# A nanobody against Pcc1

An aspartate on a helix of Pcc1, a protein from Nitrososphaera annotated as a transcription factor, offers its negative charge to the starting nanobody. Beside that helix lie a loop and a strand that complete the site. Every structure here is computed, and every outcome is a judgment of a predicted interface rather than a measurement.

Target: MKSYRAKIRVSAKSSRVAASIHDALAPDLKRLPKTEGRAAISLKNSDIIFDIETPDIASLRASINSYIRLADASYKCIVTAASNN

Starting nanobody: QVQLVESGGGSVQAGGSLRLSCVASGDISSLGMMGWFRQAPGKEREGVAALSTRTGSAYYADSVKGRFTVSLDNAKNTVYLQMNSLKPEDTALYYCAAAPSLLLNWYRPKWWDYWGQGTQVTVSA

Co-folded model of the target and the binder:
């Protein structure tokens, strides 16, 4: 079986910001649709790493778009919370 | 390397309770997720419950929601599965599992890195 893989590294300005974005994604796992491929999210220093594997290119593109949106939303929530303190 | 050792399995009548324990050792600081799987004879291994080791966010299979609770004791490096209102359908070999990442498909065994040897749970009518 052929598989299509992508590894996305999102570099935050600090390890604290990276950890906050990463940890905010945990509640969203419950809301994501079930998928046949692998989707793993790792935290390494100031980097958040998405490791994605899908059975076809269209699914890979859709997954990349979804996870980037999720990371952006998590970042915006964190920035908004910090601004309102 | 991470080692996982389960305990707490046994036999109980329907409606009873059991608490499973899984002690983790080795490079446990690298773990992002821990969880429980089960396999009944002639069936595929299926996800039961999991949690994020960083945040404590918990995830459950629909068949166990409201009856089972997963928790982590960081001081003891031990993950627990509290099983209440047990049914004969819960009879299975229960496995502890761990991974270095958050897994969106947590309920699929294929993506988990570390496994225990399993502990048997038997629920009689």
């Amino acid at each position: 079986m052929k598989s299509y893989r992508a590894k996305i590294r999102v570099s935050a300005k600090s390890s604290r910001v990276a950890a906050s974005i990463h940890d905010a994604l945990a509640p969203d796992l419950k809301r994501l649709p079930k998928t046949e491929g692998r989707a793993a999210i790792s935290l390494k220093n100031s980097d958040i790493i998405f490791d994605i594997e899908t059975p076809d290119i269209a699914s890979l593109r859709a997954s990349i778009n979804s996870y980037i949106r999720l990371a952006d939303a998590s970042y915006k929530c964190i920035v908004t919370a910090a601004s309102n303190n | 390397q991470v080692q996982l050792v389960e305990s707490g399995g046994g036999s109980v009548q329907a409606g009873g309770s059991l608490r499973l324990s899984c002690v983790a050792s080795g490079d446990i600081s690298s773990l992002g997720m821990m969880g429980w799987f089960r396999q009944a004879p002639g069936k595929e291994r299926e996800g039961v419950a999991a949690l994020s080791t960083r945040t404590g966010s918990a995830y459950y299979a629909d068949s166990v929601k409201g009856r089972f609770t997963v928790s982590l004791d960081n001081a003891k490096n031990t993950v627990y599965l509290q099983m209440n209102s047990l049914k004969p359908e819960d009879t299975a070999l229960y496995y502890c599992a761990a991974a270095p990442s958050l897994l969106l498909n947590w309920y699929r065994p294929k993506w988990w890195d570390y496994w225990g040897q399993g502990t048997q749970v038997t629920v009689s009518a």

Numbering runs sequentially along each chain, without an antibody scheme. Residues belong to the binder unless marked as the target's. Each variant is built on and compared with the incumbent, the best design so far.

## 1. Positions 54 and 107

How does mutating arginine 54 to isoleucine and tyrosine 107 to alanine affect the binder?

Result: It is predicted to fall far below the incumbent. In CDR2, Arg54 forms a salt bridge with target Asp23, while Tyr107 in CDR3 rests against target Lys34. The variant has no reliable pose. Isoleucine cannot pair charges, but either mutation could be responsible.

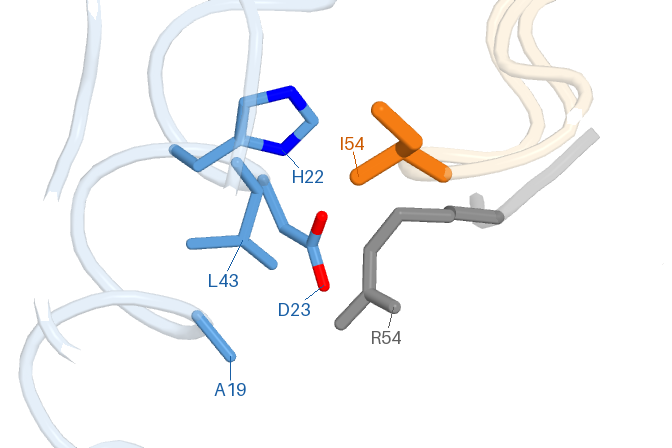
Arginine 54 to isoleucine, overlaid on the earlier pose near target His22 and Asp23, with the old side chain gray, the new one orange and target residues blue. Throughout, dashed lines are the polar contacts of just the one model drawn; only those that persist from model to model count as bonds in the text.

## 2. Position 103

Would leucine 103 to phenylalanine count as affinity maturation?

Result: No, predicted affinity erodes sharply. Leu103 in CDR3 lies against Ala40 on the target strand. With phenylalanine no convincing complex emerges, suggesting that a rigid ring fits poorly here.

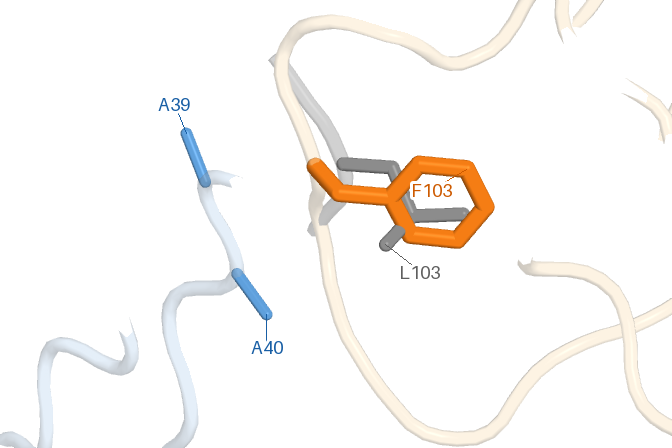
Leucine 103 to phenylalanine beside target Ala39 and Ala40.

## 3. Position 105

Is asparagine 105 to leucine harmful or helpful?

Result: Very harmful, by prediction. Asn105 in CDR3 hydrogen-bonds to the backbone of target Thr35 and Gly37. Leucine is similar in size but cannot make such bonds, which may explain why the pose becomes uncertain.

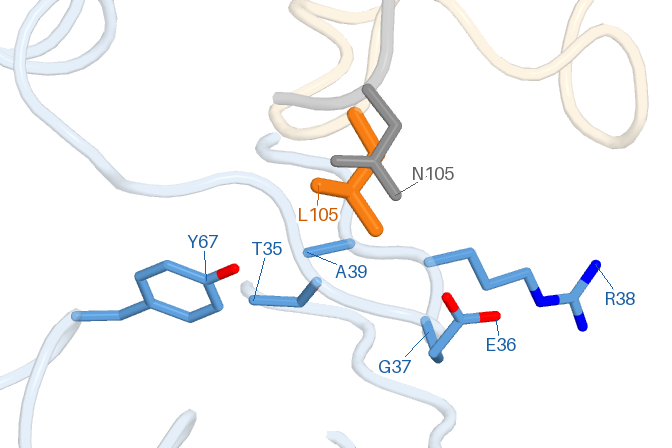
Asparagine 105 to leucine beside target Thr35 and Gly37.

## 4. Positions 54 and 58

What happens to binding with arginine 54 to tyrosine and alanine 58 to proline?

Result: Predicted binding deteriorates greatly, and no dependable pose remains. Tyrosine lacks the charge that suits target Asp23. Proline restricts the CDR2 backbone where Ala58 hydrogen-bonds to target Lys30. The two effects cannot be separated.

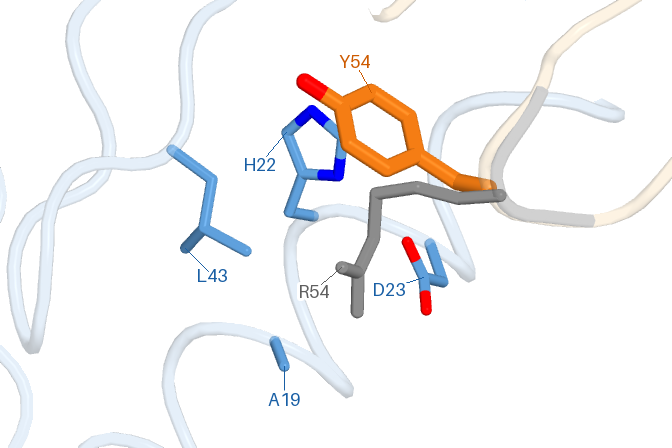
Arginine 54 to tyrosine, overlaid on the earlier pose near target His22 and Asp23.

## 5. Positions 54, 102, 110 and 111

Will arginine 54 to tyrosine, leucine 102 to phenylalanine, lysine 110 to arginine and tryptophan 111 to tyrosine strengthen binding?

Result: No, modelled binding is far weaker. In CDR3, Leu102 nestles against target His22, Ala26 and Leu29, Trp111 covers target Gly37 and Arg38, and Lys110 has no steady partner. The variant cannot be placed reliably. It again lacks Arg54, but no single cause is isolated.

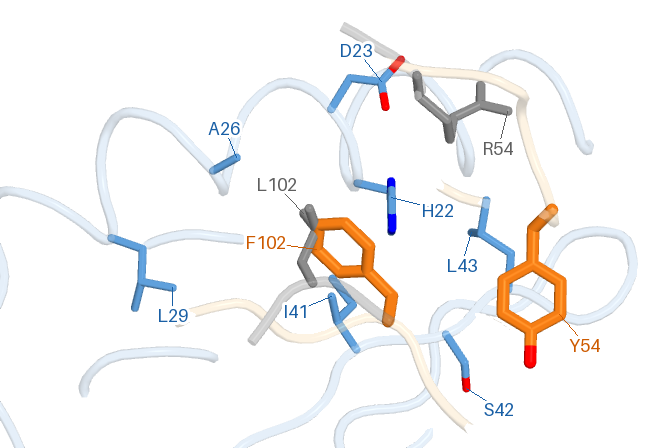
Leucine 102 to phenylalanine and arginine 54 to tyrosine near target His22, Asp23, Ala26 and Leu29.

## 6. Position 111

How does tryptophan 111 to phenylalanine compare with the incumbent?

Result: It is predicted to do better and becomes the incumbent. Phe111 still covers target Gly37 and Arg38, and its backbone now hydrogen-bonds to that arginine. The smaller ring may settle more easily against the target loop. Elsewhere, Ser57 reaches target Ala26, while Tyr59 leaves target Lys30 and Ser101 leaves target Ala40.

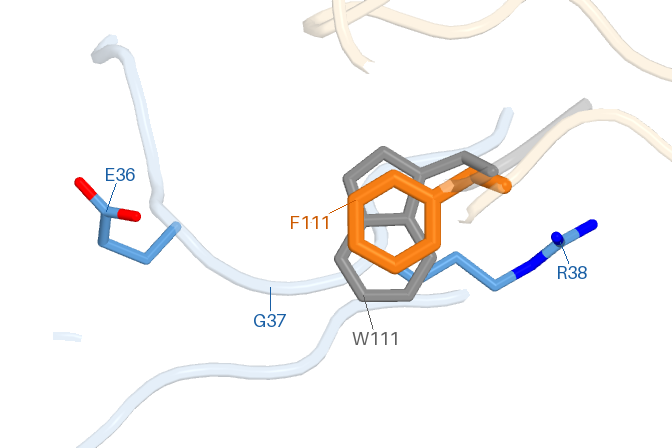
Tryptophan 111 to phenylalanine beside target Gly37 and Arg38.

## 7. Positions 104 and 107

Would leucine 104 to arginine with tyrosine 107 to phenylalanine mature affinity?

Result: Yes, predicted affinity rises greatly, and both mutations carry forward. Leu104 in CDR3 contacts target Leu29, Leu32, Ala39 and Tyr67. Arg104 gives up the tyrosine, keeps the backbone pairing with target Ala39, and reaches target Lys30 and Lys34. It also hydrogen-bonds to the backbone of target Leu29, Lys30 and Leu32.

Carbonyl oxygens exposed at a helix end suit arginine's hydrogen-bond donors. Position 107 only loses a faint contact, so Arg104 is the likelier cause, though it is not tested alone.

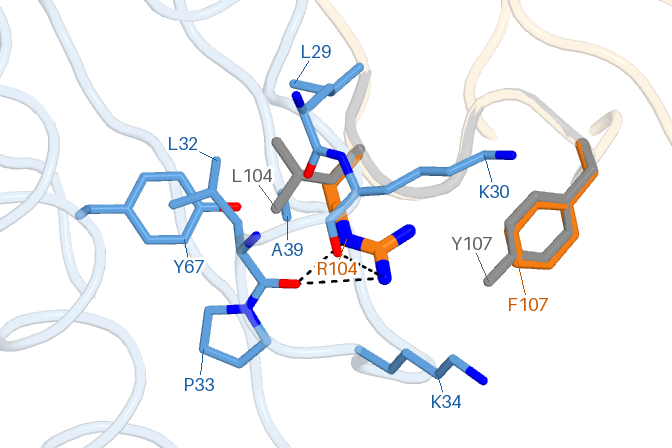
Leucine 104 to arginine and tyrosine 107 to phenylalanine near target Leu29, Lys30, Leu32 and Lys34.

## 8. Positions 28, 52, 57 and 107

Are isoleucine 28 to threonine, serine 52 to alanine, serine 57 to threonine and phenylalanine 107 to tyrosine together harmful or helpful?

Result: Helpful, by prediction, and all four enter the incumbent. Position 28 in CDR1 stays clear of the target. In CDR2, position 52 still grazes target Ala26 and position 57 still rests on it. The restored Tyr107 brushes target Lys34. Such similar contacts do not explain the gain.

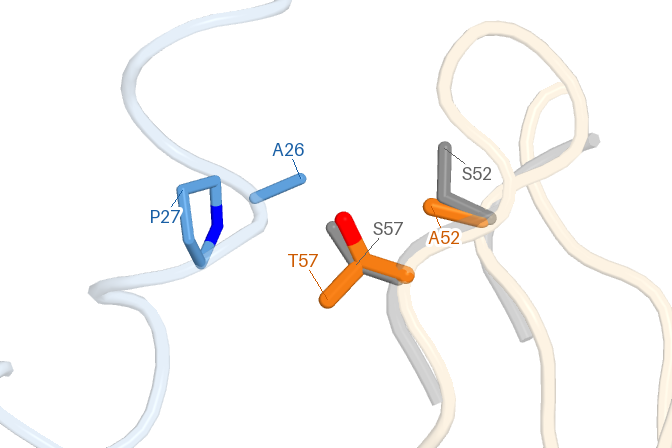
Serine 57 to threonine and serine 52 to alanine near target Ala26 and Pro27.

## 9. Positions 102, 103, 105 and 107

What happens to binding with leucine 102 to phenylalanine, leucine 103 to isoleucine, asparagine 105 to alanine and tyrosine 107 to phenylalanine?

Result: Computed binding deteriorates severely, leaving no trustworthy pose. Both leucines lie along the target strand, where Leu102 pairs backbones with target Ile41. Reshaping them may disturb that fit, and alanine removes the amide of Asn105. The blame cannot be divided.

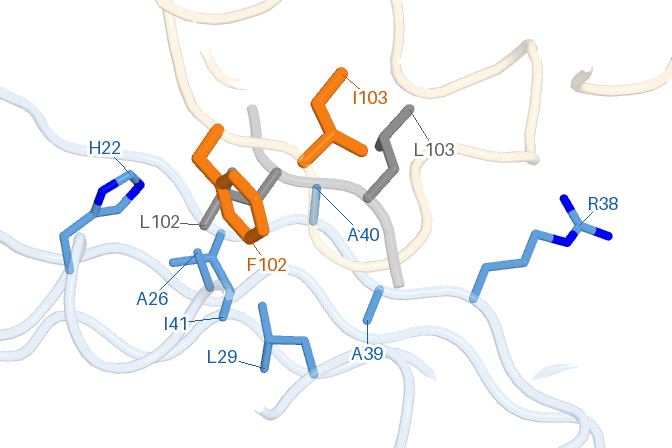
Leucine 102 to phenylalanine and leucine 103 to isoleucine near target His22, Ala40 and Ile41.

## 10. Positions 28 and 101

Will threonine 28 to valine and serine 101 to glutamate let the binder engage more strongly?

Result: No, it is expected to engage far less strongly, and its placement is uncertain. Ser101 in CDR3 hydrogen-bonds to target Ser42, whereas Thr28 has no steady contact. The longer, charged glutamate is therefore the main suspect.

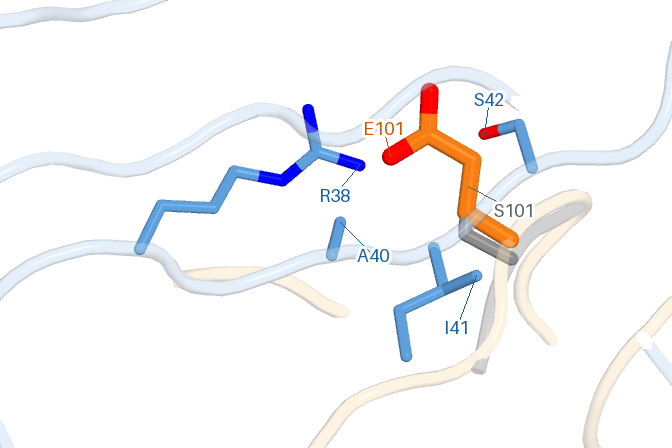
Serine 101 to glutamate, overlaid on the earlier pose near target Ala40 and Ser42.

## 11. Positions 57 and 107

How do threonine 57 to proline and tyrosine 107 to leucine affect the binder?

Result: It is predicted to roughly match the incumbent, which stays. Pro57 keeps target Ala26 and adds target Pro27, while Leu107 loses the faint touch on target Lys34. Arg108 gains a hydrogen bond to the backbone of target Glu36. Added contacts need not bring a net gain.

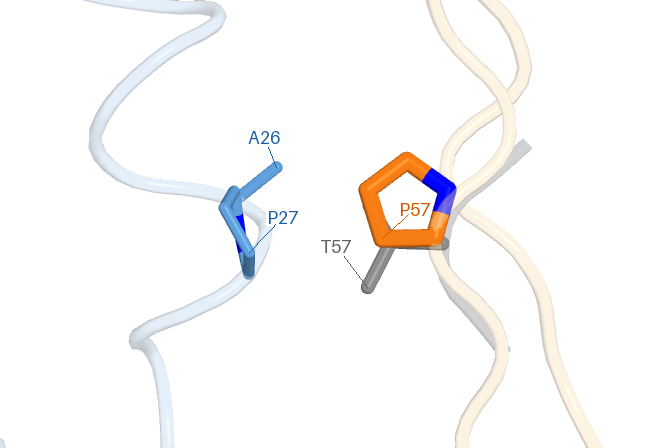
Threonine 57 to proline beside target Ala26 and Pro27.

## 12. Positions 110 and 111

Would lysine 110 to valine with phenylalanine 111 to threonine count as affinity maturation?

Result: No, predicted affinity erodes. Position 110 has no steady contact either way. Thr111 keeps target Arg38 but uncovers target Gly37, and Arg104 slips off target Leu29. New contacts from Ser101, Tyr107 and Arg108 do not compensate. Glycine leaves a flat patch that a ring probably covers better.

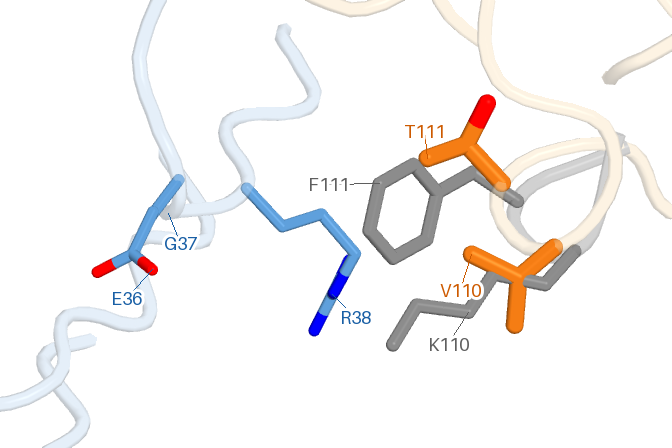
Phenylalanine 111 to threonine and lysine 110 to valine near target Gly37 and Arg38.

## 13. Positions 33, 105, 107 and 111

Are methionine 33 to tryptophan, asparagine 105 to histidine, tyrosine 107 to lysine and phenylalanine 111 to tryptophan together harmful or helpful?

Result: Very harmful in the prediction, with no credible pose. Tryptophan adds bulk in CDR1 where Met33 grazes target Leu29, and Lys107 could repel target Lys34. The variant also replaces Asn105 and undoes the gain at position 111, so several causes are plausible.

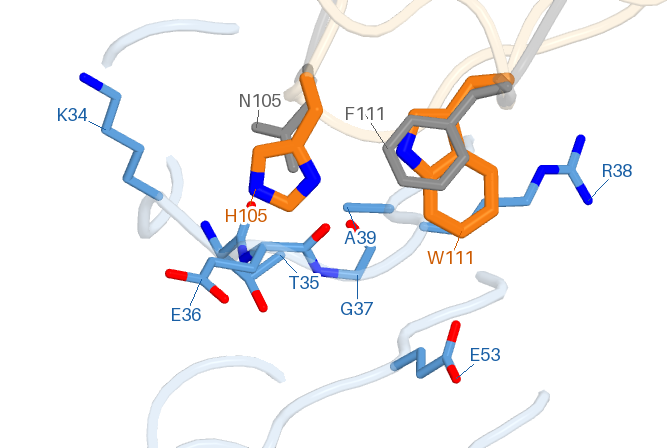
Asparagine 105 to histidine and phenylalanine 111 to tryptophan, overlaid on the earlier pose near target Thr35, Gly37 and Arg38.

## 14. Positions 101 and 105

What happens to binding with serine 101 to threonine and asparagine 105 to glycine?

Result: Predicted binding drops steeply. Thr101 touches target Ala40, Ile41 and Ser42 but loses serine's hydrogen bond, and Gly105 lets go of the target loop. Tyr59 and Arg104 both leave target Leu29. New contacts with target Lys30 and Pro33 apparently cannot make up for these losses.

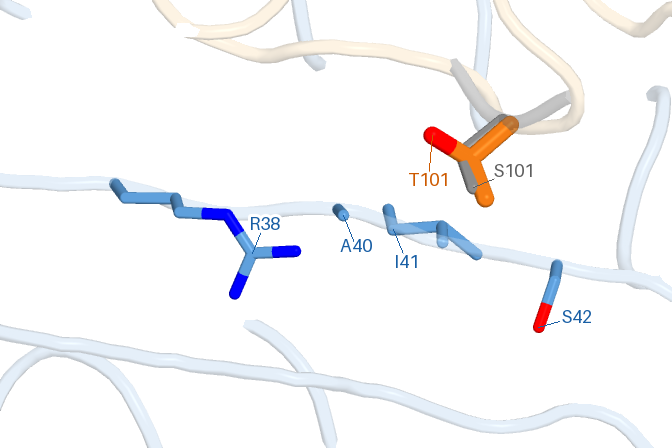
Serine 101 to threonine beside target Ala40, Ile41 and Ser42.

## 15. Positions 105 and 110

Will asparagine 105 to isoleucine and lysine 110 to valine strengthen binding?

Result: No, modelled binding is much weaker, and the pose is unresolved. Lys110 has no steady contact to lose. Isoleucine, like leucine, cannot bond to the backbone of target Thr35 and Gly37, making it the likelier cause.

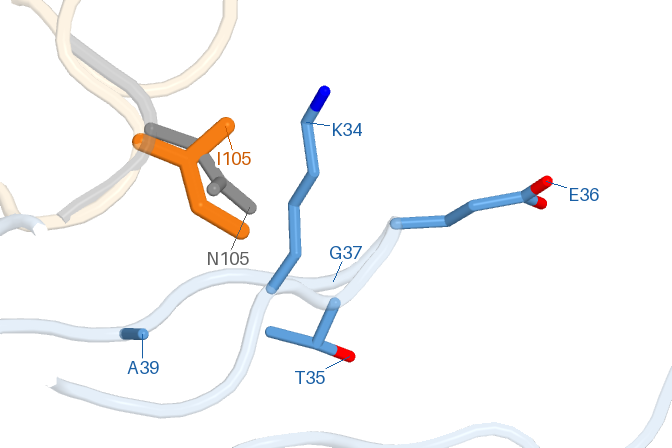
Asparagine 105 to isoleucine, overlaid on the earlier pose near target Thr35 and Gly37.

## 16. Position 105

How does asparagine 105 to tryptophan compare with the incumbent?

Result: It is predicted to do far worse. Trp105 spreads over target Lys34, Thr35 and Glu36 and still hydrogen-bonds to target Gly37. However, the bond to target Thr35 disappears, and Arg104 leaves target Lys34. The fit of a small amide seems to matter more than coverage.

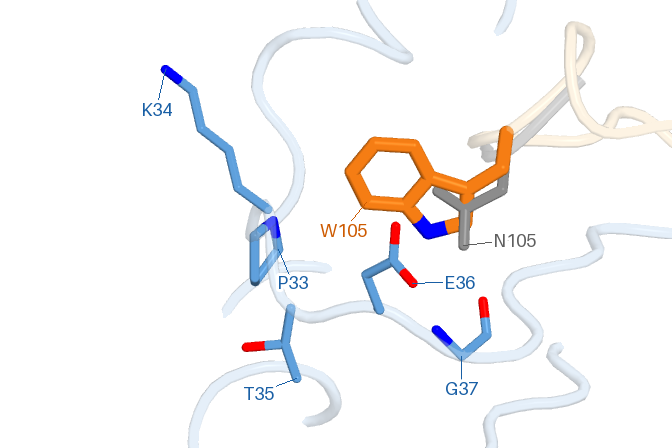
Asparagine 105 to tryptophan beside target Lys34, Thr35, Glu36 and Gly37.

## 17. Positions 57 and 59

Would threonine 57 to methionine with tyrosine 59 to isoleucine mature affinity?

Result: No, computed affinity falls heavily. Met57 extends from target Ala26 to target Pro27 and Lys30. In CDR2, Tyr59 hydrogen-bonds to the backbone of target Ala26 and leans on target Leu29, but Ile59 trades both for target Lys30. Arg104 also loses target Leu29. Removing the tyrosine is a plausible cause, though not an isolated one.

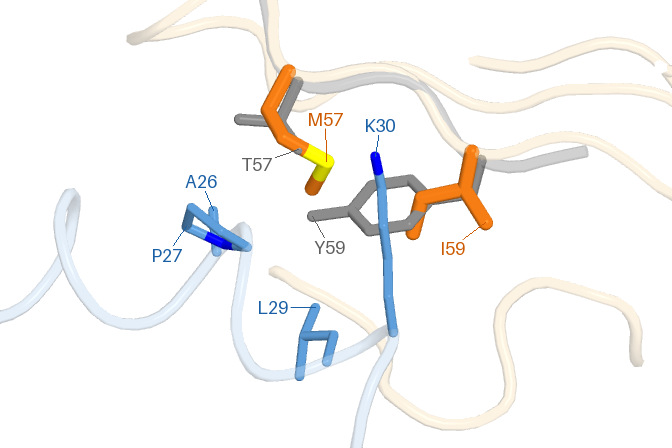
Threonine 57 to methionine and tyrosine 59 to isoleucine near target Ala26, Pro27, Leu29 and Lys30.

## What Pcc1 asks of a binder

Variant 8 is the best overall, with a confidently modelled interface and far better predicted binding than the start. It carries isoleucine 28 to threonine, serine 52 to alanine, serine 57 to threonine, leucine 104 to arginine and tryptophan 111 to phenylalanine.

Final nanobody: QVQLVESGGGSVQAGGSLRLSCVASGDTSSLGMMGWFRQAPGKEREGVAALATRTGTAYYADSVKGRFTVSLDNAKNTVYLQMNSLKPEDTALYYCAAAPSLLRNWYRPKFWDYWGQGTQVTVSA

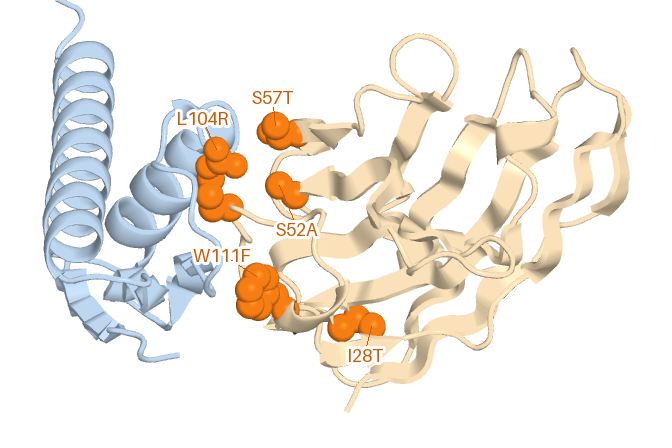
The final complex, with the target pale blue, the binder pale orange and side chains that differ from the start as orange spheres.

The predictions favor a CDR3 that pairs its backbone with target Ala39 and Ile41 and offers hydrogen bonds to the neighboring loop. That means arginine at 104 for the helix end, asparagine at 105 for target Thr35 and Gly37, and phenylalanine at 111 over target Gly37 and Arg38. They also favor leucines at 102 and 103 and a small serine at 101 facing target Ser42.

On the helix, the favored CDR2 keeps Arg54 against target Asp23 and Tyr59 against target Ala26 and Leu29. Positions 57 and 107 appear more tolerant. Support for the residues at 54, 59, 101 and 102 comes only from combined mutations. The clearest changes to avoid are phenylalanine at 103 and replacement of Asn105, where every substitute tried appears in a variant predicted to be far worse.